Student: What is the target, and where does the binder sit on it?

Tutor: It is ribosomal RNA small subunit methyltransferase G from Ardenticatena maritima. The site lies toward its C-terminus, where a largely nonpolar stretch of helix adjoins loops rich in proline and arginine.

Student: Here is the target sequence: MTSSAMPIPPPPIALTPEQMRLLDAYADALQDGNRRINLTAITDRDAIFIKHFWDTLAITPHLDALLPPDAHLIDVGTGGGIPGLVLAIARPTWRITLLDATRKKVHFVEETARTLGLNNVRAVWGRAEEVARESDHREQYDAAVARAVAPLRVLAELCLPFVRVGGWWCAMKGPAVAEEAAEAHAAIALLGGEPPHIEMVEVPGADAQRAVVLVRKHAPTPERYPRRAGVPHKRPLG

And here is the starting design, a 75-residue minibinder: MKEEEREEIEDKYEREAIEIYNSLKSEEVKKLLLKMFMKFLKKLEKTLDLEELRKEVEEQIEEMRKEAEELEKKL

In silico complex, binder last:
């Protein structure tokens, strides 16, 4: 009897009407693009707002506390633009680089950013292991962000080389985060990161508790890392 | 090929050093072990002979284990 659909809850932070309009248009683009490219396994519109948009917006205040107002961020493995495009909408003074190894996904996020009129975004086609060795990218960002699609010890090697000393690596994780962070402790230390801070985050409408992992970069990453393309996934540090 | 053999030796060093790091309880000892690890990474880059590299890696791992055990006993 009570199995009726519930309206989605409001966003976890206040958004302007323009920001809400942009998120609506972005959701349209995700649903449309997903018919041609496997951008996300989440195709239901309510789930897109909760599991992608609200999920990202819930961690945004944590980034606000750490980053300058004109921060330069890189989204490593951006996919359909999550979290990077959501952050670009939420914080128009941040500059967001969207990195993905898949050319079609890079094309999608470029076109979407253009259609949405976002001036604070650029897309880069490449593997993180290769791009992080380029002087224009290595240790040039105030923050690296990643939605956790790999173990933290793998993401650490892919993300920390982008972060300037004094900057931050931010990873979005599920409830098993404490165990993953413990497994990644040595790798994070080797890559120039301080011990991770874990903040539990409530995402309106989500069934499971979410966490954000925050790692301050206190030393340069050794030139050896990241190892060549494919090695971090095949043989993770740790 | 020699490139693949070199990677295997280097991967062994990294894996075993991280195992020792993870076995420690004292943050102070962990920091010292990390310094040993980082210092030796530079030597890895300079050693061209693979037989010599393999020997040096095994010796370094053993030294790290001994140092870690001694320091943790004193704490």

How do they meet?

Tutor: The binder's first helix sets E7, E10, D11 and E14 against the target's arginines, with I18 and Y21 reaching the target helix. On the binder's second helix, L34 and F37 meet target L190, while M38 and L41 meet target P222. All the structures and effects on binding we discuss are computed predictions, with no laboratory measurement behind them. Each step is judged against the baseline, meaning the best design so far.

Student: Would E45L tighten or loosen the grip on the target?

Tutor: Loosen it greatly, the prediction says. Binder E45, on the second helix, has no steady contact with the target, yet with leucine there the binder cannot be placed with confidence. The contacts don't explain this. The starting design remains the baseline.

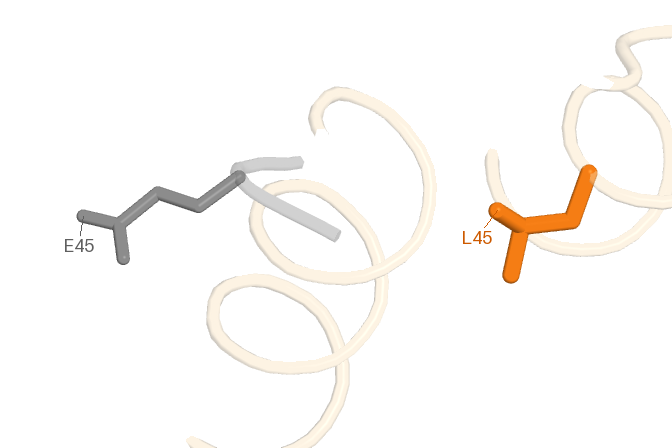
E45L laid onto the earlier design's pose, with the old side chain gray and the new one orange; target residues, blue in close-ups, are too distant to be drawn here. Only one of the repeated predictions is pictured each time, with dashes for its possible hydrogen bonds; the discussion ignores those that don't recur across predictions.

Student: True or false: compared with the baseline, E10Y with E14P alters binding very little.

Tutor: False; predicted binding deteriorates sharply. On the first helix, E10 forms a salt bridge with target R224, while E14 pairs with target R224 and R227 and hydrogen-bonds to Y225. The variant has no reliable pose. Both charges disappear, and proline tends to disrupt helices, but the blame cannot be divided between the changes. Neither is kept.

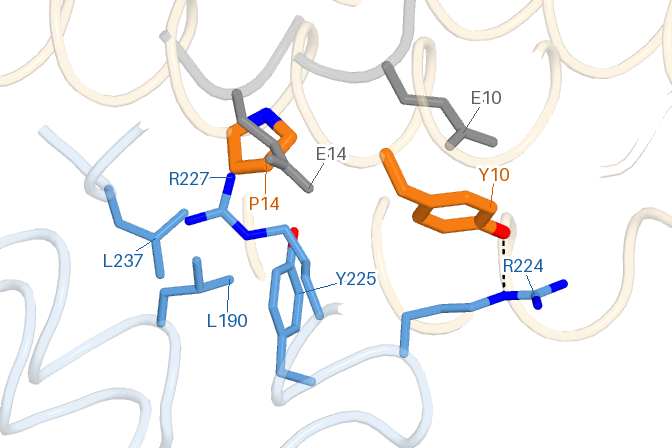
E14P and E10Y, with target L190, R224, Y225, R227 and L237.

Student: After E14Y and L34F, how well does this binder bind?

Tutor: Probably far less well than before, and its position on the target becomes uncertain. Tyrosine cannot reproduce binder E14's salt bridges, and phenylalanine adds bulk where binder L34 rests against target A189 and L190. Either could be responsible, and both are dropped.

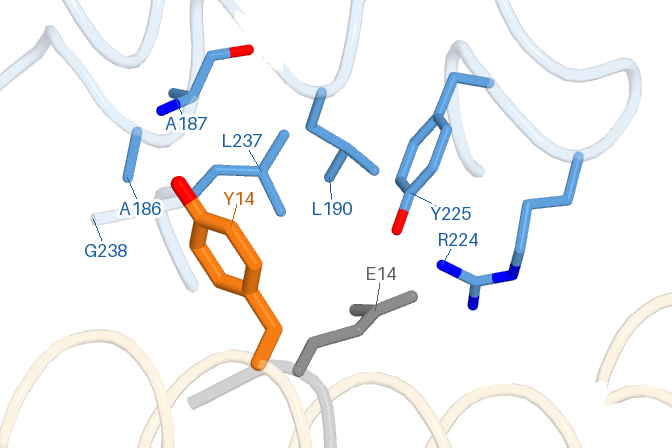
E14Y, with target residues including L190, R224, Y225 and L237.

Student: Does L34A favour or disfavour binding?

Tutor: It strongly favours binding in the prediction. Leucine at this second-helix position touches target A189 and L190; alanine touches only A189. Meanwhile, binder I18 gains contact with target L190, and binder F37 with target Y225. Binder E10 stops packing against target R224, and binder D11 loses its salt bridge to target R227. Perhaps the smaller side chain lets the surrounding nonpolar residues settle closer. L34A enters the baseline.

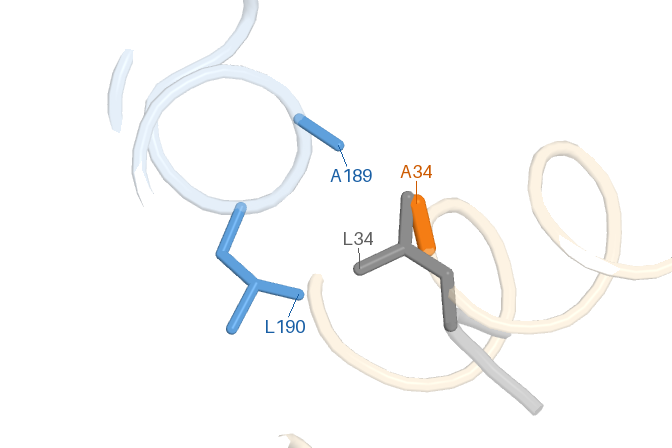
L34A, with target A189 and L190.

Student: Does the Y21I variant bind less well than the baseline?

Tutor: Yes, it is predicted to bind much less well. Y21, on the first helix, hydrogen-bonds to target H185 and lies against H185, A186 and A189. Isoleucine retains only A186. Binder E27 picks up a hydrogen bond to target H185, but that apparently cannot replace tyrosine's broad ring and hydroxyl. Y21 stays.

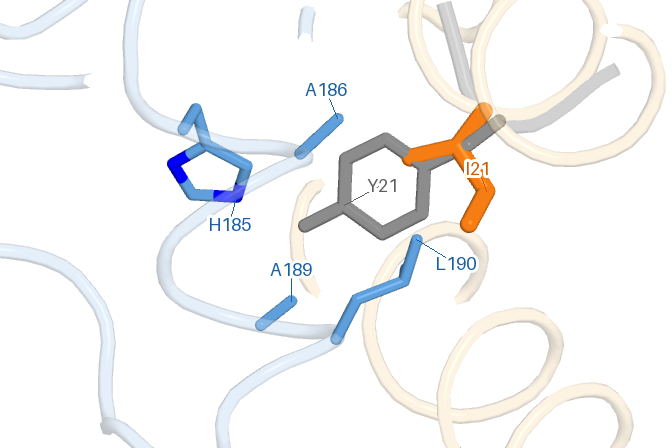
Y21I, with target H185, A186, A189 and L190.

Student: With A34 in place, would E45L tighten or loosen the grip?

Tutor: Loosen it, again by a large predicted margin. In this baseline, binder E45 touches target E223, while the leucine variant finds no dependable placement. Since leucine fares badly with or without that initial contact, the position may simply suit a polar side chain. E45 stays.

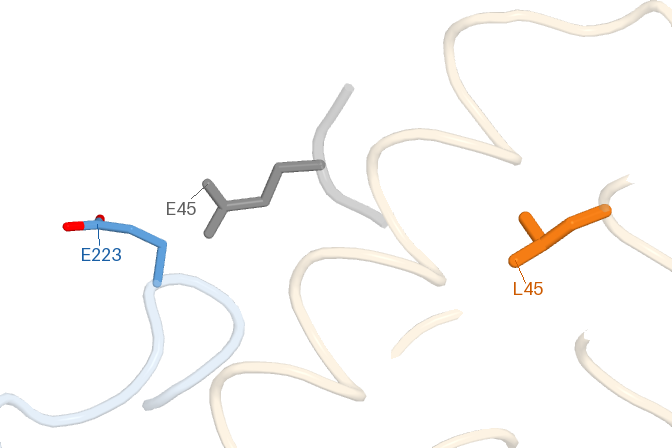
E45L laid onto the earlier design's pose, with target E223.

Student: True or false: F37G makes very little difference to binding.

Tutor: False; modelled binding deteriorates severely. From the second helix, F37 spans target L190 and Y225, linking the helical and loop parts of the site. With glycine, no convincing complex emerges. Removing the ring probably leaves a gap, and glycine may also destabilize the helix. The change is discarded.

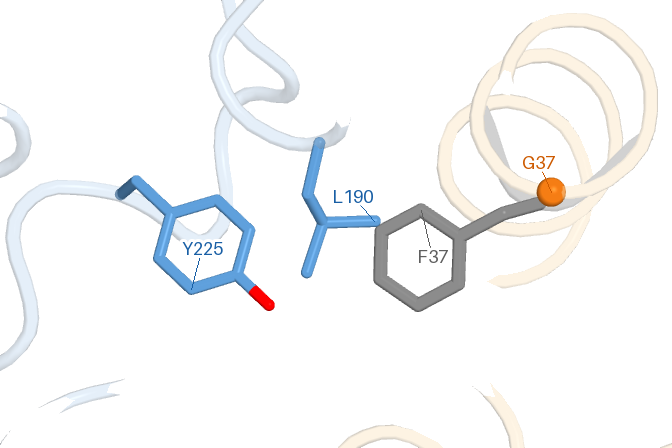
F37G, with target L190 and Y225.

Student: How well does the binder bind after F37H?

Tutor: Much less well than before, according to the prediction. Histidine keeps phenylalanine's contact with target L190 but misses Y225. Binder E10 and E14 gain packing against target R224, while E14 loses target L237. A smaller, more polar ring seems a poor match for this nonpolar patch, so F37 remains.

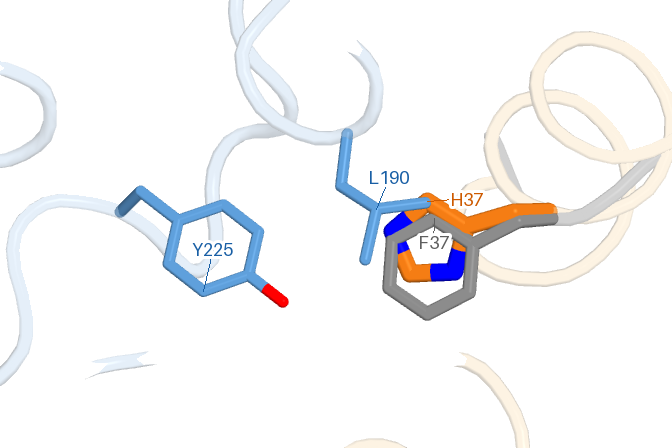
F37H, with target L190 and Y225.

Student: Tell me whether N22I favours or disfavours binding.

Tutor: It is computed to disfavour binding heavily. N22, on the first helix, only grazes target A186, yet the isoleucine variant has no trustworthy pose. So faint a contact does not account for the result. The baseline keeps N22.

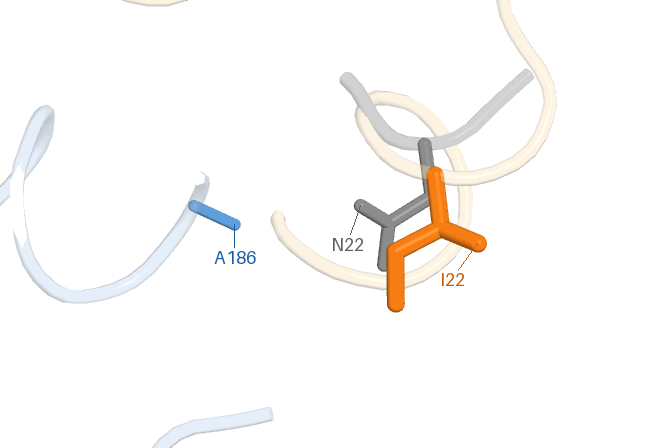
N22I, with target A186.

Student: Does the E14L variant bind less well than the baseline?

Tutor: Yes, far less well in the prediction. Binder E14 combines salt bridges to target R224 and R227, a hydrogen bond to Y225, and packing against Y225 and L237. Leucine leaves the binding arrangement unresolved. Because this change comes alone, it points to the glutamate itself, probably to polar bonds that leucine cannot make. E14 stays.

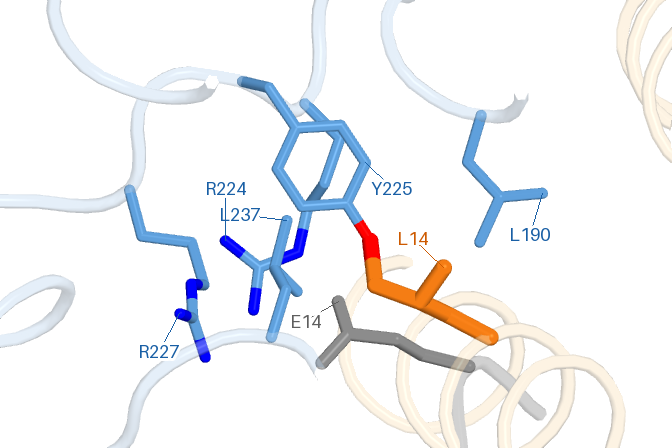
E14L, with target L190, R224, Y225, R227 and L237.

Student: Would Y21K tighten or loosen the grip?

Tutor: It is expected to loosen it greatly. Binder Y21 covers target H185, A186 and A189, whereas the lysine variant cannot be positioned reliably. Like isoleucine, lysine lacks a flat ring tipped with a hydroxyl, which may be what suits this stretch of helix. The baseline is unchanged.

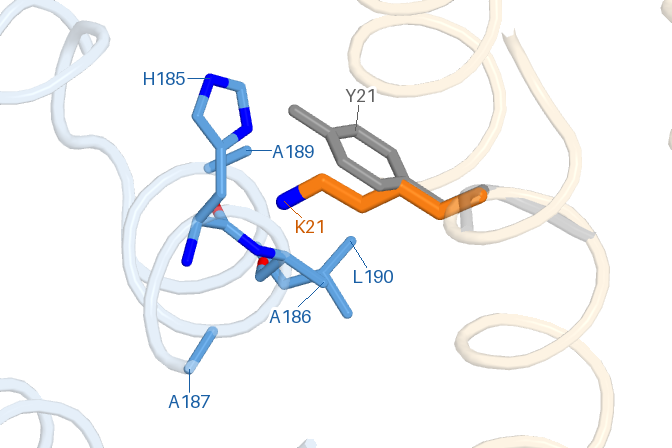
Y21K laid onto the earlier design's pose, with target H185, A186, A187, A189 and L190.

Student: True or false: M38R leaves binding much as it is.

Tutor: False; predicted binding improves. M38, on the second helix, touches target A219 and P222. Arginine keeps P222, reaches target L190 and G192, and hydrogen-bonds to the backbone of A189. Its long stem plausibly does methionine's packing job while its tip adds a polar anchor. M38R is carried forward.

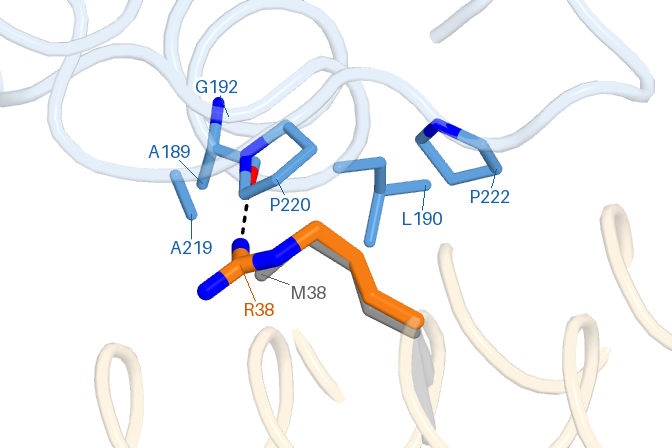
M38R, with target A189, L190, G192, A219, P220 and P222.

Student: After E10Y and L41M, how well does it bind?

Tutor: Probably better than before. Binder position 10 trades its salt bridge with target R224 for packing against that residue. On the second helix, M41 keeps leucine's contacts with target P222 and R224 and adds Y225. Elsewhere, binder E7 gains a salt bridge to target R224, binder I18 meets target A186, and binder E45 hydrogen-bonds to the backbone of target E223. An aromatic ring can lie well against arginine, and flexible methionine may fit the loop better, but neither change can be credited alone. Both join the baseline.

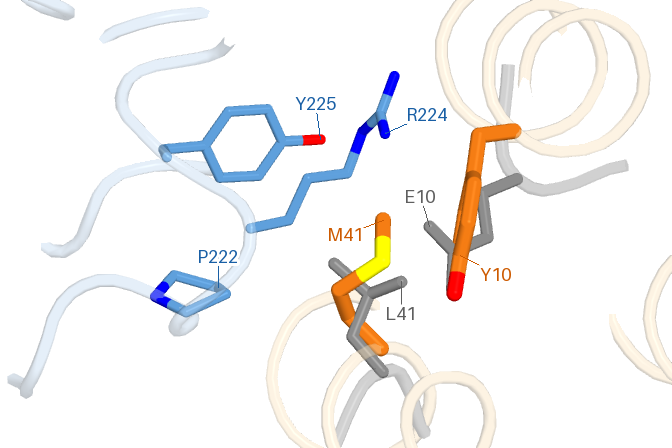
L41M and E10Y, with target P222, R224 and Y225.

Student: Does E14W favour or disfavour binding?

Tutor: It disfavours binding, as modelled. Tryptophan lies against target A187, L190, L191, Y225 and L237, but gives up glutamate's salt bridges and hydrogen bond. Binder E7 and D11 also lose their bridges to target R224, and binder I18 loses target L237. The wider nonpolar contact apparently cannot repay the lost charge pairing. E14 is retained.

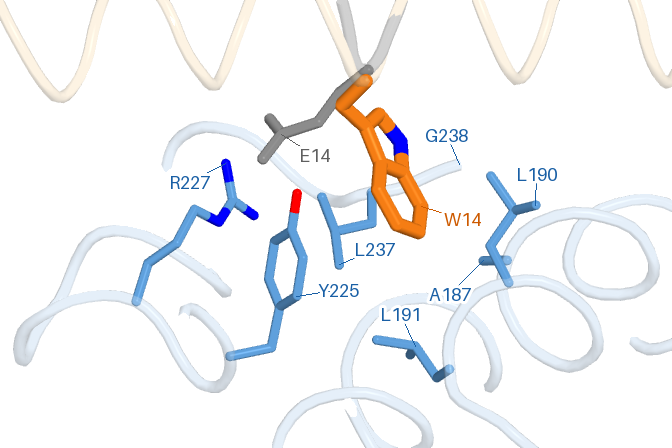
E14W, with target residues including A187, L190, L191, Y225 and L237.

Student: Does the F37L variant bind less well than the baseline?

Tutor: Yes, it is predicted to bind less well. Leucine holds on to target L190 but loses Y225, as histidine does. Binder I18 also loses target L190, and binder R38 loses target G192. Being nonpolar seems insufficient here without phenylalanine's reach. F37 stays.

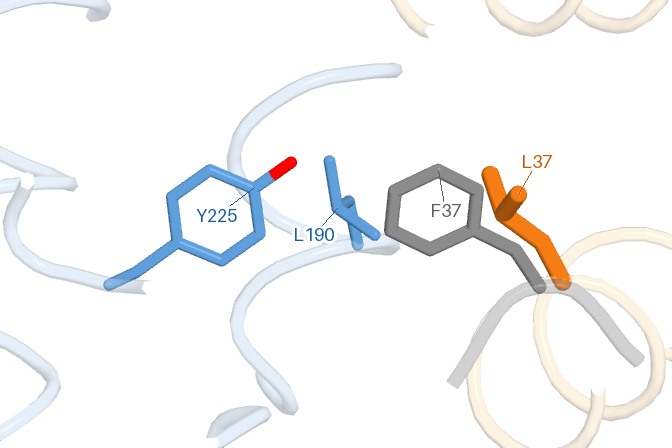
F37L, with target L190 and Y225.

Student: Which design is best overall?

Tutor: The one carrying E10Y, L34A, M38R and L41M. It is predicted to bind far better than the start, and its interface is modelled with confidence.

Its sequence is: MKEEEREEIYDKYEREAIEIYNSLKSEEVKKLLAKMFRKFMKKLEKTLDLEELRKEVEEQIEEMRKEAEELEKKL

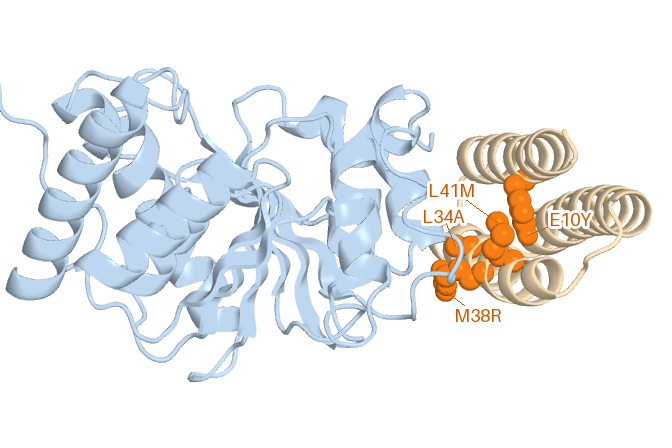
The whole final complex, with the target pale blue, the binder pale orange and the side chains that differ from the start as orange spheres.

Student: So what does this target want from a binder?

Tutor: On the first helix, the predictions favour acidic residues facing the target's arginines, notably E14 against target R224 and R227, accompanied by binder E7 and D11. Further along, nonpolar I18 sits among target A186, L190 and L237, and binder Y21 supplies a ring and a hydrogen bond at target H185.

On the second helix, they favour a small residue at 34 beside target A189, phenylalanine at 37 spanning target L190 and Y225, and arginine at 38 reaching the target's backbone. Binder Y10 and M41 are favoured as a pair around target R224.

They argue against replacing binder E14 with a hydrophobic residue, giving up the ring at 21, or shrinking F37. They also disfavour isoleucine at 22 and leucine at 45, even though those binder positions look peripheral.